A phenylalanine on a loop of the target, an anti-anti-sigma factor from Novispirillum itersonii, reaches in between the heavy and light variable domains of an antibody Fv. Neighbouring loop and helix residues complete the site. Every structure and every effect on binding described here is a computed estimate, presumably a reasonable one, and none has been measured.

Target sequence: MDYTVTSSGDTRTASLKGRLTFQEQRLFRTLIEDMFSEAAARYVIDLKQVEYIDSSGLGMLLIARKRAQQAKAVIALTNVPANARETFTTARFEDLFEISG

Starting antibody: VH: QVQLQESGPGLVKPSETLSLTCTVSGGSNIFFLISWIRQPPGKGLEWIGYIDKLGYTEYNPSLKSRVTISVDTAKNQFSLNLNSVTAADTAVYYCARQDFNVDDITKAFLGMGVWGQGTPVTVSS VL: DIVMTQSPLSLPVTPGEPASMSCRSSQSLLFSDGDSSLDWYLQKPGQSPQLLIYLASNRFSGVSDRFSGSGSGTNFTLKISRVEAEDVGVYYCMQFYGKPFTFGPGTKVDIK

Modelled complex:
Amino acid sequence: MDYTVTSSGDTRTASLKGRLTFQEQRLFRTLIEDMFSEAAARYVIDLKQVEYIDSSGLGMLLIARKRAQQAKAVIALTNVPANARETFTTARFEDLFEISG
Amino acid sequence: QVQLQESGPGLVKPSETLSLTCTVSGGSNIFFLISWIRQPPGKGLEWIGYIDKLGYTEYNPSLKSRVTISVDTAKNQFSLNLNSVTAADTAVYYCARQDFNVDDITKAFLGMGVWGQGTPVTVSS
Amino acid sequence: DIVMTQSPLSLPVTPGEPASMSCRSSQSLLFSDGDSSLDWYLQKPGQSPQLLIYLASNRFSGVSDRFSGSGSGTNFTLKISRVEAEDVGVYYCMQFYGKPFTFGPGTKVDIK
Repeated sequence: MDYTVTSSGDTRTASLKGRLTFQEQRLFRTLIEDMFSEAAARYVIDLKQVEYIDSSGLGMLLIARKRAQQAKAVIALTNVPANARETFTTARFEDLFEISG
Repeated sequence: QVQLQESGPGLVKPSETLSLTCTVSGGSNIFFLISWIRQPPGKGLEWIGYIDKLGYTEYNPSLKSRVTISVDTAKNQFSLNLNSVTAADTAVYYCARQDFNVDDITKAFLGMGVWGQGTPVTVSS
Repeated sequence: DIVMTQSPLSLPVTPGEPASMSCRSSQSLLFSDGDSSLDWYLQKPGQSPQLLIYLASNRFSGVSDRFSGSGSGTNFTLKISRVEAEDVGVYYCMQFYGKPFTFGPGTKVDIK
């Protein structure tokens, strides 16, 4: 997995690429530190280039949500990959994240 | 409260397929891995592979050509199939659950906190 | 594969006294944020392994505070502050930094 973090206005966006699975736990911890290293009103995780998310990957997204809640900021997911859409619905992620794309 | 139980035949003939099932009871979340681990008589532990509830797998490269781990999500059952067994595959087989902590990134990836009791498998003609 | 070694392989102990054992990895298990991907398990005679310590130093739920883990990178230590008869068994370290996950050969703890 690779990622980039960018800021525009009061929004900070993490763009992920590859797989978000158990083996990516190290990179995900680094991503969270980078993403929340600057205050923002809105945090976005862009999944456009994510090929697969396992159950650990879903848990990682929930951790990002908890960090955004602690920062009193909005958390959003964009471009949820097709292979994860049914799982996102079953896990009720639309109740937990602002979802677009 | 989470419990794991291995089941399957205790005796398998050489060249056949070893098939085991791990049944997970208790708990309600999907944030865990099931690993299969084996222990030959009087020897140490060897990790075989893991699977999650979404079906994502990783295998020990030494066994990858012969092993398949699968999940029946409706029954919360995780199966191990090991093809073309030999006497070297004689071992106690364990399943073990490693949880993901969704509340704390610094302690997110817990160890294998729940183990089945193990099921002995002998490969013999 | 990441090779895990343990010493001593056999550790005779006296109840009430402290015990210490070590685990070494062939490469660093350190995450960028300071955690090491190293667990400790106890396998008592006739039983399945049970988790004692995860991420090198975190005591698993329900584990006695007599057990403590320390170390980072490639060198790790498990300590028992006061050994009890129920502590007999084989202690394994395991890394999950890389695939395959690998266990050390174990330290067998027995009462003298």

Antibody residues carry H: for the heavy chain or L: for the light chain, and target residues have no prefix. Numbering runs sequentially along each chain and follows no antibody convention.

That phenylalanine is Phe22, initially surrounded by H:Leu33, H:Tyr50, H:Gln98, H:Phe109, L:Phe96 and L:Phe101. Nearby, CDR-H2 lies along Tyr52, Asp54 and Ser55. CDR-H1 and CDR-H3 cover the helical surface around Gly59, Leu62 and Ile63, while CDR-L1 meets Arg26 and Arg29. Each step alters the incumbent, meaning the best design so far.

Step 1 puts asparagine in place of both H:Tyr50 and H:Asp52, and tyrosine in place of L:Ser32. Predicted binding is greatly reduced. The variant has no reliable pose, so only the old contacts offer clues. H:Tyr50 rests against Phe22, and H:Asp52 hydrogen-bonds to the side chain and backbone of Ser55, while L:Ser32 just grazes Thr30. Asparagine removes a negative charge near Asp54, but may accept those hydrogen bonds less well.

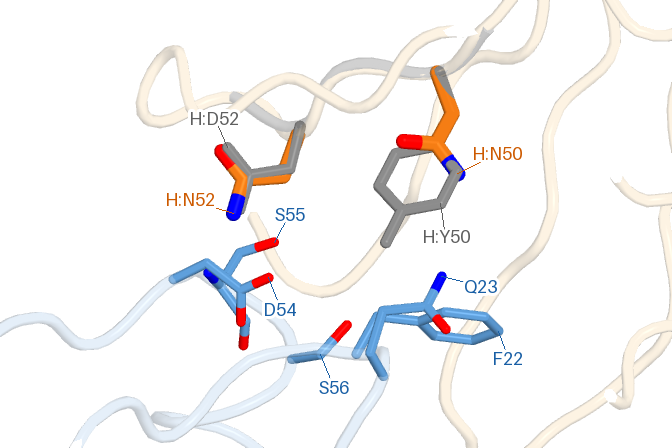
Asparagine in place of H:Tyr50 and H:Asp52 is overlaid on the earlier pose near Phe22, Asp54 and Ser55, with old side chains gray, new ones orange and target residues blue. The close-ups each come from a single predicted structure, whose polar contacts are dashed; the text goes by what most predictions agree on, which may be fewer bonds.

Step 2 tries phenylalanine in place of H:Asp52 and proline in place of H:Val102. This variant is predicted to bind far more weakly, and its position on the target is uncertain. A phenyl ring cannot reproduce the hydrogen bonds to Ser55. H:Val102 only brushes Gly59, Leu62 and Ile63, though proline could also distort CDR-H3.

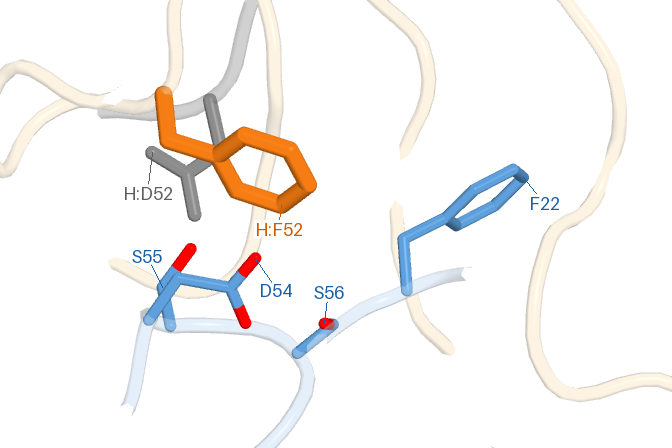
Phenylalanine in place of H:Asp52 is shown with Phe22, Asp54, Ser55 and Ser56.

With glutamate in place of H:Asp103 and leucine in place of H:Phe109, step 3 leaves predicted binding essentially unchanged. Glutamate preserves the salt bridge to Lys66. Leucine keeps Phe22 and Gln25 but trades Ser56 and Met60 for Arg26. Meanwhile H:Phe100 shifts from Gly59, Met60 and Ile63 to Phe22 and Ser56, perhaps compensating for the missing ring. The starting design remains the incumbent.

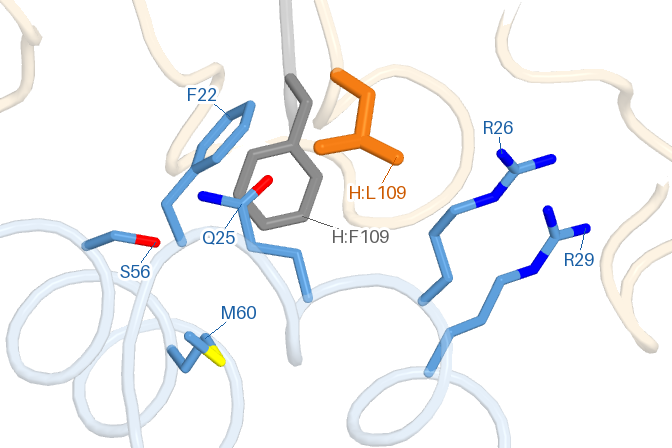
Leucine in place of H:Phe109 appears with Phe22, Gln25, Arg26, Ser56 and Met60.

Step 4 combines leucine in place of both H:Phe31 and L:Phe96 with asparagine in place of H:Asp52. Predicted binding falls sharply, and no dependable pose emerges. In the incumbent, H:Phe31 covers Leu58, Gly59 and Leu62, where glycine leaves room for a ring, and L:Phe96 touches Phe22. Both patches are altered along with the Ser55 bonds, so the blame cannot be assigned.

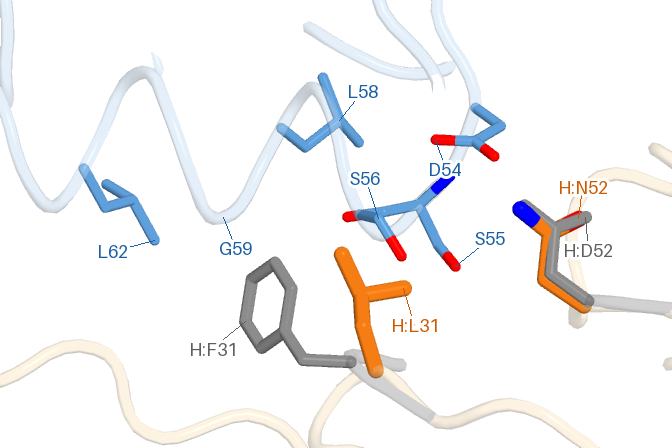
Leucine in place of H:Phe31 and asparagine in place of H:Asp52 are laid onto the earlier pose beside Ser55, Leu58, Gly59 and Leu62.

Step 5 introduces lysine in place of H:Tyr56, isoleucine in place of H:Phe100, threonine in place of H:Val102 and lysine in place of H:Thr106. Predicted binding is improved, and all four pass into the new incumbent. H:Lys56 gives up Thr21 but stays against Tyr52 and Asp54, where its positive charge may ease the repulsion between Asp54 and H:Asp52. H:Ile100 lies on Ser55 and Ser56, whereas the ring lay on Gly59, Met60 and Ile63. H:Thr102 settles against Leu62, and position H:106 still only skims Arg29. The gain comes despite loss of the salt bridge from H:Asp103 to Lys66, and belongs to the set as a whole.

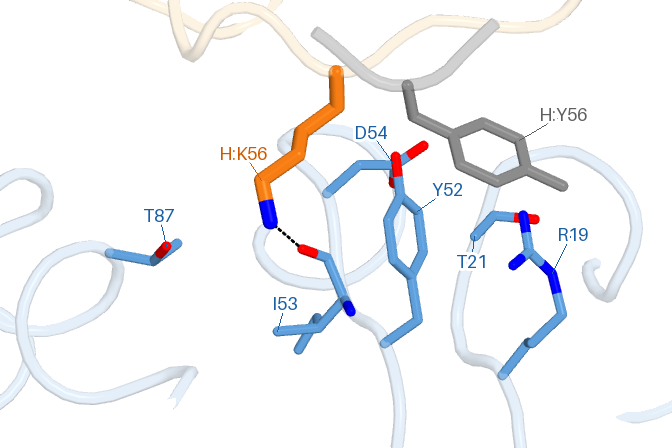
Lysine in place of H:Tyr56 is drawn with Thr21, Tyr52 and Asp54.

Step 6 puts serine in place of H:Ile100, glutamate in place of H:Phe109 and valine in place of L:Tyr97. The result is predicted to bind much more weakly and cannot be placed with confidence. The old side chains pack against Ser55, Ser56, Phe22 and Arg26, among others. Shrinking two of them while bringing a carboxylate toward Phe22 plausibly sacrifices packing and buries a charge.

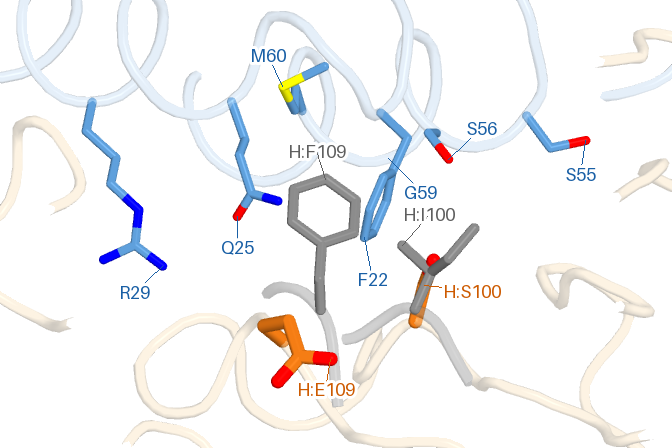
Serine in place of H:Ile100 and glutamate in place of H:Phe109 are superimposed on the earlier pose near Phe22, Gln25, Ser55 and Ser56.

In step 7, tyrosine in place of H:Ile105 and leucine in place of H:Lys106 reduce predicted binding. Isoleucine fits among Phe28, Arg29 and Ile63, but tyrosine retains only Ile63, and the backbone hydrogen bond to Arg29 passes to H:Leu106. H:Phe109 also loses Ser56, and L:Phe31 loses Arg29. The ring may be too bulky here, displacing the loop.

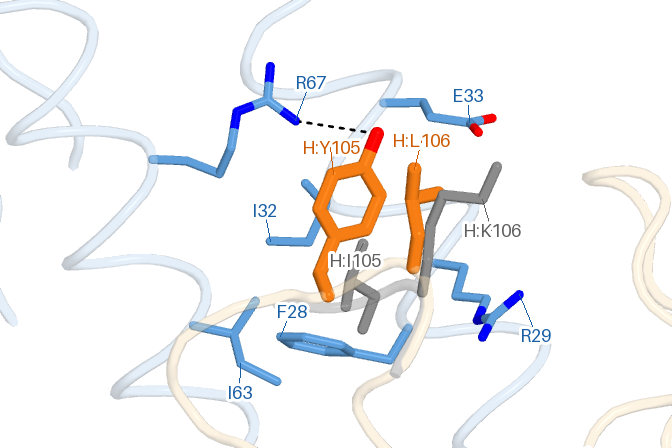
Tyrosine in place of H:Ile105 and leucine in place of H:Lys106 are shown with Phe28, Arg29 and Ile63.

Step 8 brings glutamate in place of H:Leu33, serine in place of H:Gln98, alanine in place of H:Lys106 and threonine in place of L:Lys99. Predicted binding is severely reduced, with no trustworthy pose. The lysines hardly reach the target, whereas H:Leu33 and H:Gln98 both flank Phe22. A charged, less snug pocket for that ring is a likely explanation.

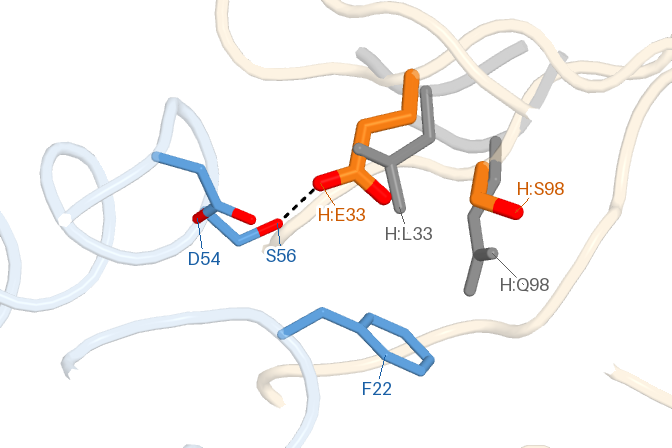
Glutamate in place of H:Leu33 and serine in place of H:Gln98 appear beside Phe22, Asp54 and Ser56.

Step 9 tests glycine in place of H:Asp52 and proline in place of H:Asp103. The pair is predicted to bind far more weakly, and the complex is unresolved. H:Asp103 makes only glancing contact with Ile63 and Lys66 in this incumbent. Suspicion therefore falls on removing the side chain that holds Ser55, although proline may also strain its loop.

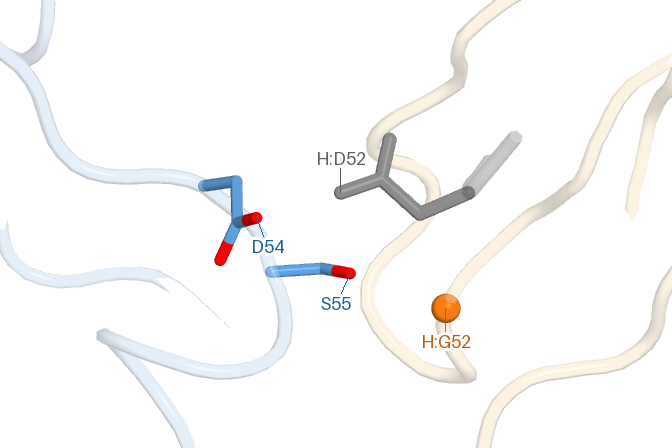
Glycine in place of H:Asp52 is shown next to Asp54 and Ser55.

Step 10 has arginine in place of H:Gln98, valine in place of H:Thr102, aspartate in place of L:Phe31 and alanine in place of L:Phe60. Predicted binding is reduced. Arginine still touches Phe22, valine touches Gly59 as well as Leu62, and position L:60 has no stable contact either way. L:Asp31 forms a salt bridge to Arg29, and H:Asp103 regains its bridge to Lys66. However, the ring's packing on Gln25 and Arg29 disappears, and H:Ile100 leaves Ser55. Exposed salt bridges may not repay lost packing.

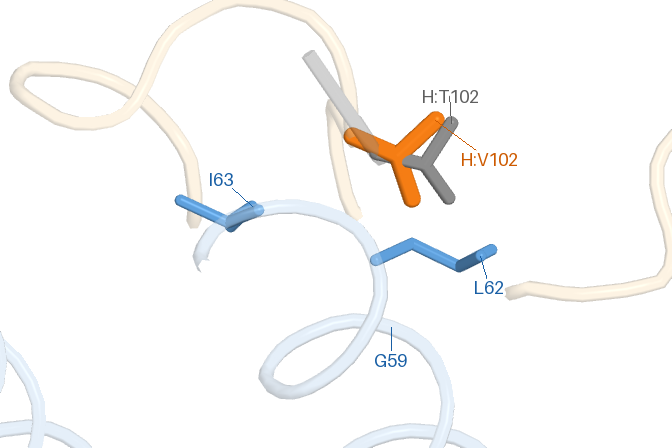
Valine in place of H:Thr102 is drawn with Gly59, Leu62 and Ile63.

Step 11 puts alanine in place of H:Thr57 and leucine in place of L:Lys99. This design is predicted to bind more tightly and becomes the incumbent. Position H:57 remains at the fringe of Tyr52. Where lysine scarcely reached Gln23, leucine lies against both Gln23 and Phe22. That nonpolar cover is the more visible explanation, though it is not tested alone. Elsewhere, H:Leu33 loses Phe22 and L:Asp35 loses its salt bridge to Arg29.

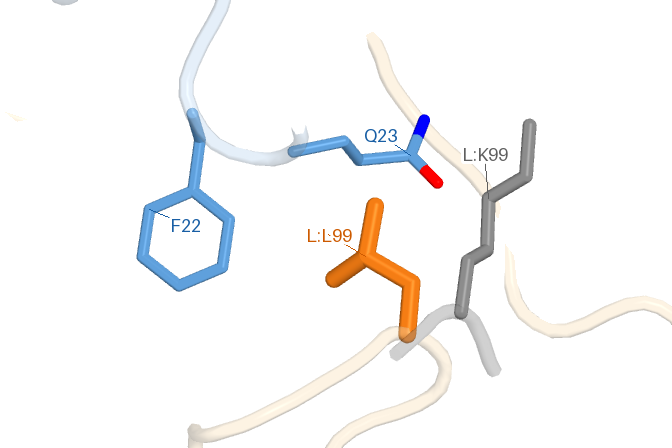
Leucine in place of L:Lys99 appears with Phe22 and Gln23.

Step 12 tries tryptophan in place of H:Phe31, histidine in place of H:Phe109 and arginine in place of L:Leu99. Weaker binding is predicted. Tryptophan keeps Leu58, Gly59 and Leu62. Histidine holds Phe22 but drops Gln25 and Ser56, while arginine keeps Gln23, leaves Phe22 and approaches the similarly charged Arg19. These latter two substitutions seem the likelier causes.

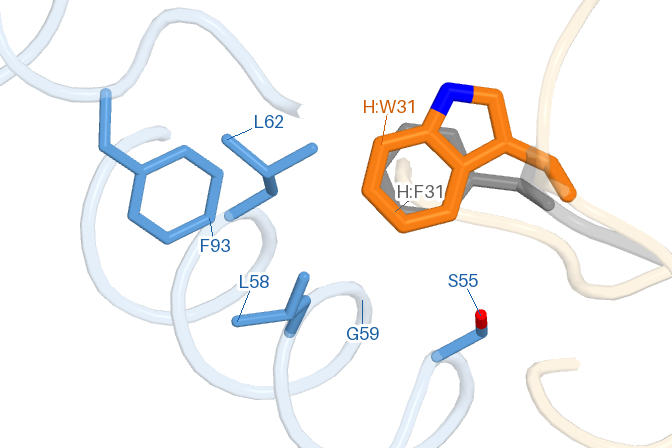
Tryptophan in place of H:Phe31 is shown with Leu58, Gly59 and Leu62.

With glutamate in place of H:Asp52 and asparagine in place of H:Thr102, step 13 greatly reduces predicted binding and yields no convincing pose. Glutamate keeps the charge, but its extra methylene may misalign the bonds to Ser55. H:Thr102 could matter too, since in the incumbent it touches Leu62 and shares a backbone hydrogen bond with Ile63.

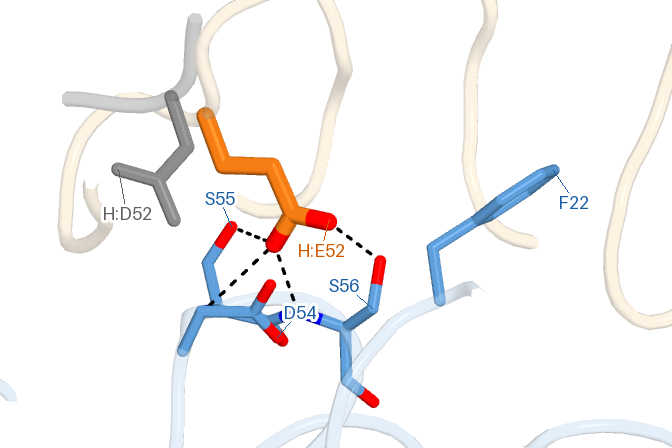
Glutamate in place of H:Asp52 is drawn near Asp54, Ser55 and Ser56.

Step 14 introduces phenylalanine in place of H:Tyr50 and leucine in place of both H:Ile105 and H:Ala108. Predicted binding is improved, and all three are carried forward. H:Phe50 packs against Phe22, which the tyrosine by now only grazes. H:Leu105 keeps Arg29, including the backbone hydrogen bond, and Ile63, and also reaches Phe28 and Ile32. H:Leu108 spans Gln25, Met60 and Ile63, where alanine hardly touched. The leucines appear to fill nonpolar space between the helices. In addition, H:Glu58 gains a hydrogen bond to Gln23 and H:Asp103 pairs with Lys66 again.

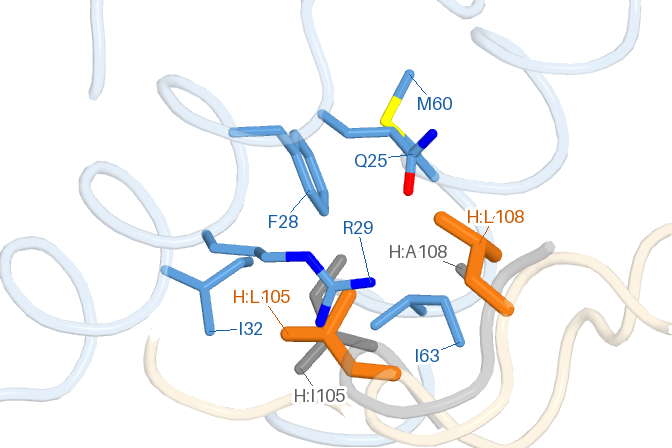
Leucine in place of H:Ile105 and H:Ala108 is shown among Gln25, Phe28, Arg29, Ile32, Met60 and Ile63.

Step 15 puts serine in place of H:Asp52 and tyrosine in place of L:Phe31. The variant is predicted to bind more weakly. Tyrosine preserves the packing on Gln25, Arg26 and Arg29. Serine touches Ser55 without hydrogen-bonding to it, H:Leu54 slips off Ser55, and H:Lys56 leaves Asp54 while gaining a backbone bond to Tyr52. This suggests that the Ser55 bonds are worth more than relief from the repulsion of Asp54.

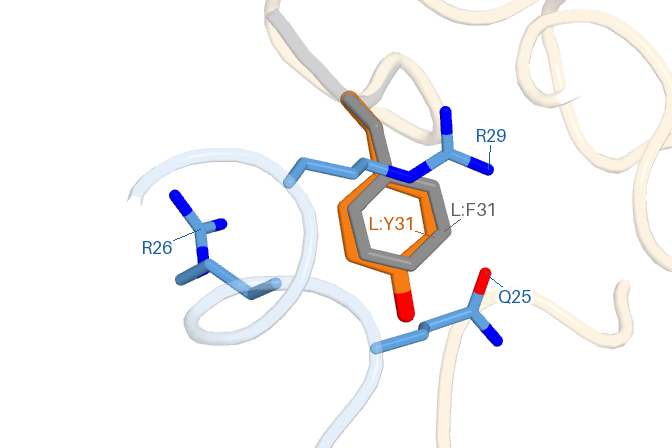
Tyrosine in place of L:Phe31 appears with Gln25, Arg26 and Arg29.

The best design overall is that of step 14, which also carries the substitutions of steps 5 and 11. It has a confidently modelled interface and is predicted to bind far more tightly than the start.

Final antibody: VH: QVQLQESGPGLVKPSETLSLTCTVSGGSNIFFLISWIRQPPGKGLEWIGFIDKLGKAEYNPSLKSRVTISVDTAKNQFSLNLNSVTAADTAVYYCARQDINTDDLKKLFLGMGVWGQGTPVTVSS VL: DIVMTQSPLSLPVTPGEPASMSCRSSQSLLFSDGDSSLDWYLQKPGQSPQLLIYLASNRFSGVSDRFSGSGSGTNFTLKISRVEAEDVGVYYCMQFYGLPFTFGPGTKVDIK

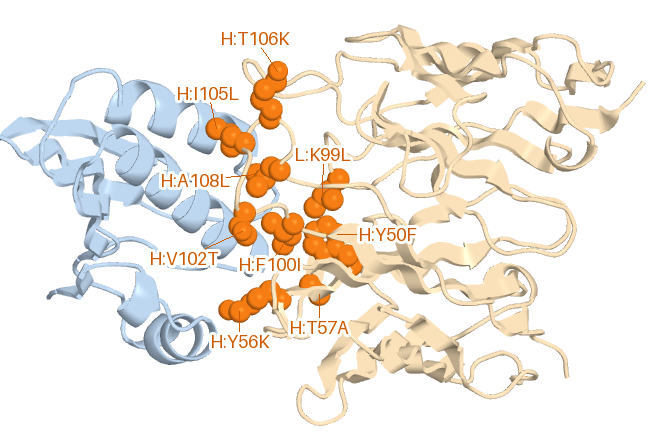
The whole final complex shows the target in pale blue and the antibody in pale orange, with side chains that differ from the start as orange spheres.

The predictions favor a nonpolar enclosure for Phe22, built from H:Phe50, H:Phe109, L:Leu99 and L:Phe101. They favor aliphatic side chains at H:105 and H:108 between the helices, and aromatic rings at H:31 over Gly59 and at L:31 against Arg26 and Arg29. At Ser55 they favor aspartate at H:52, supported by the H:Ile30 backbone and by H:Ile100. Every variant lacking that aspartate fares worse, although each carries other substitutions too. Around this core, the favored design matches charges: H:Lys56 with Asp54, H:Glu58 with Arg19, H:Asp103 with Lys66 and L:Asp33 with Arg29. With the same caution about combined substitutions, the predictions argue against new charges or small polar residues around Phe22, a bulky ring at H:105, and trading aromatic packing for a salt bridge.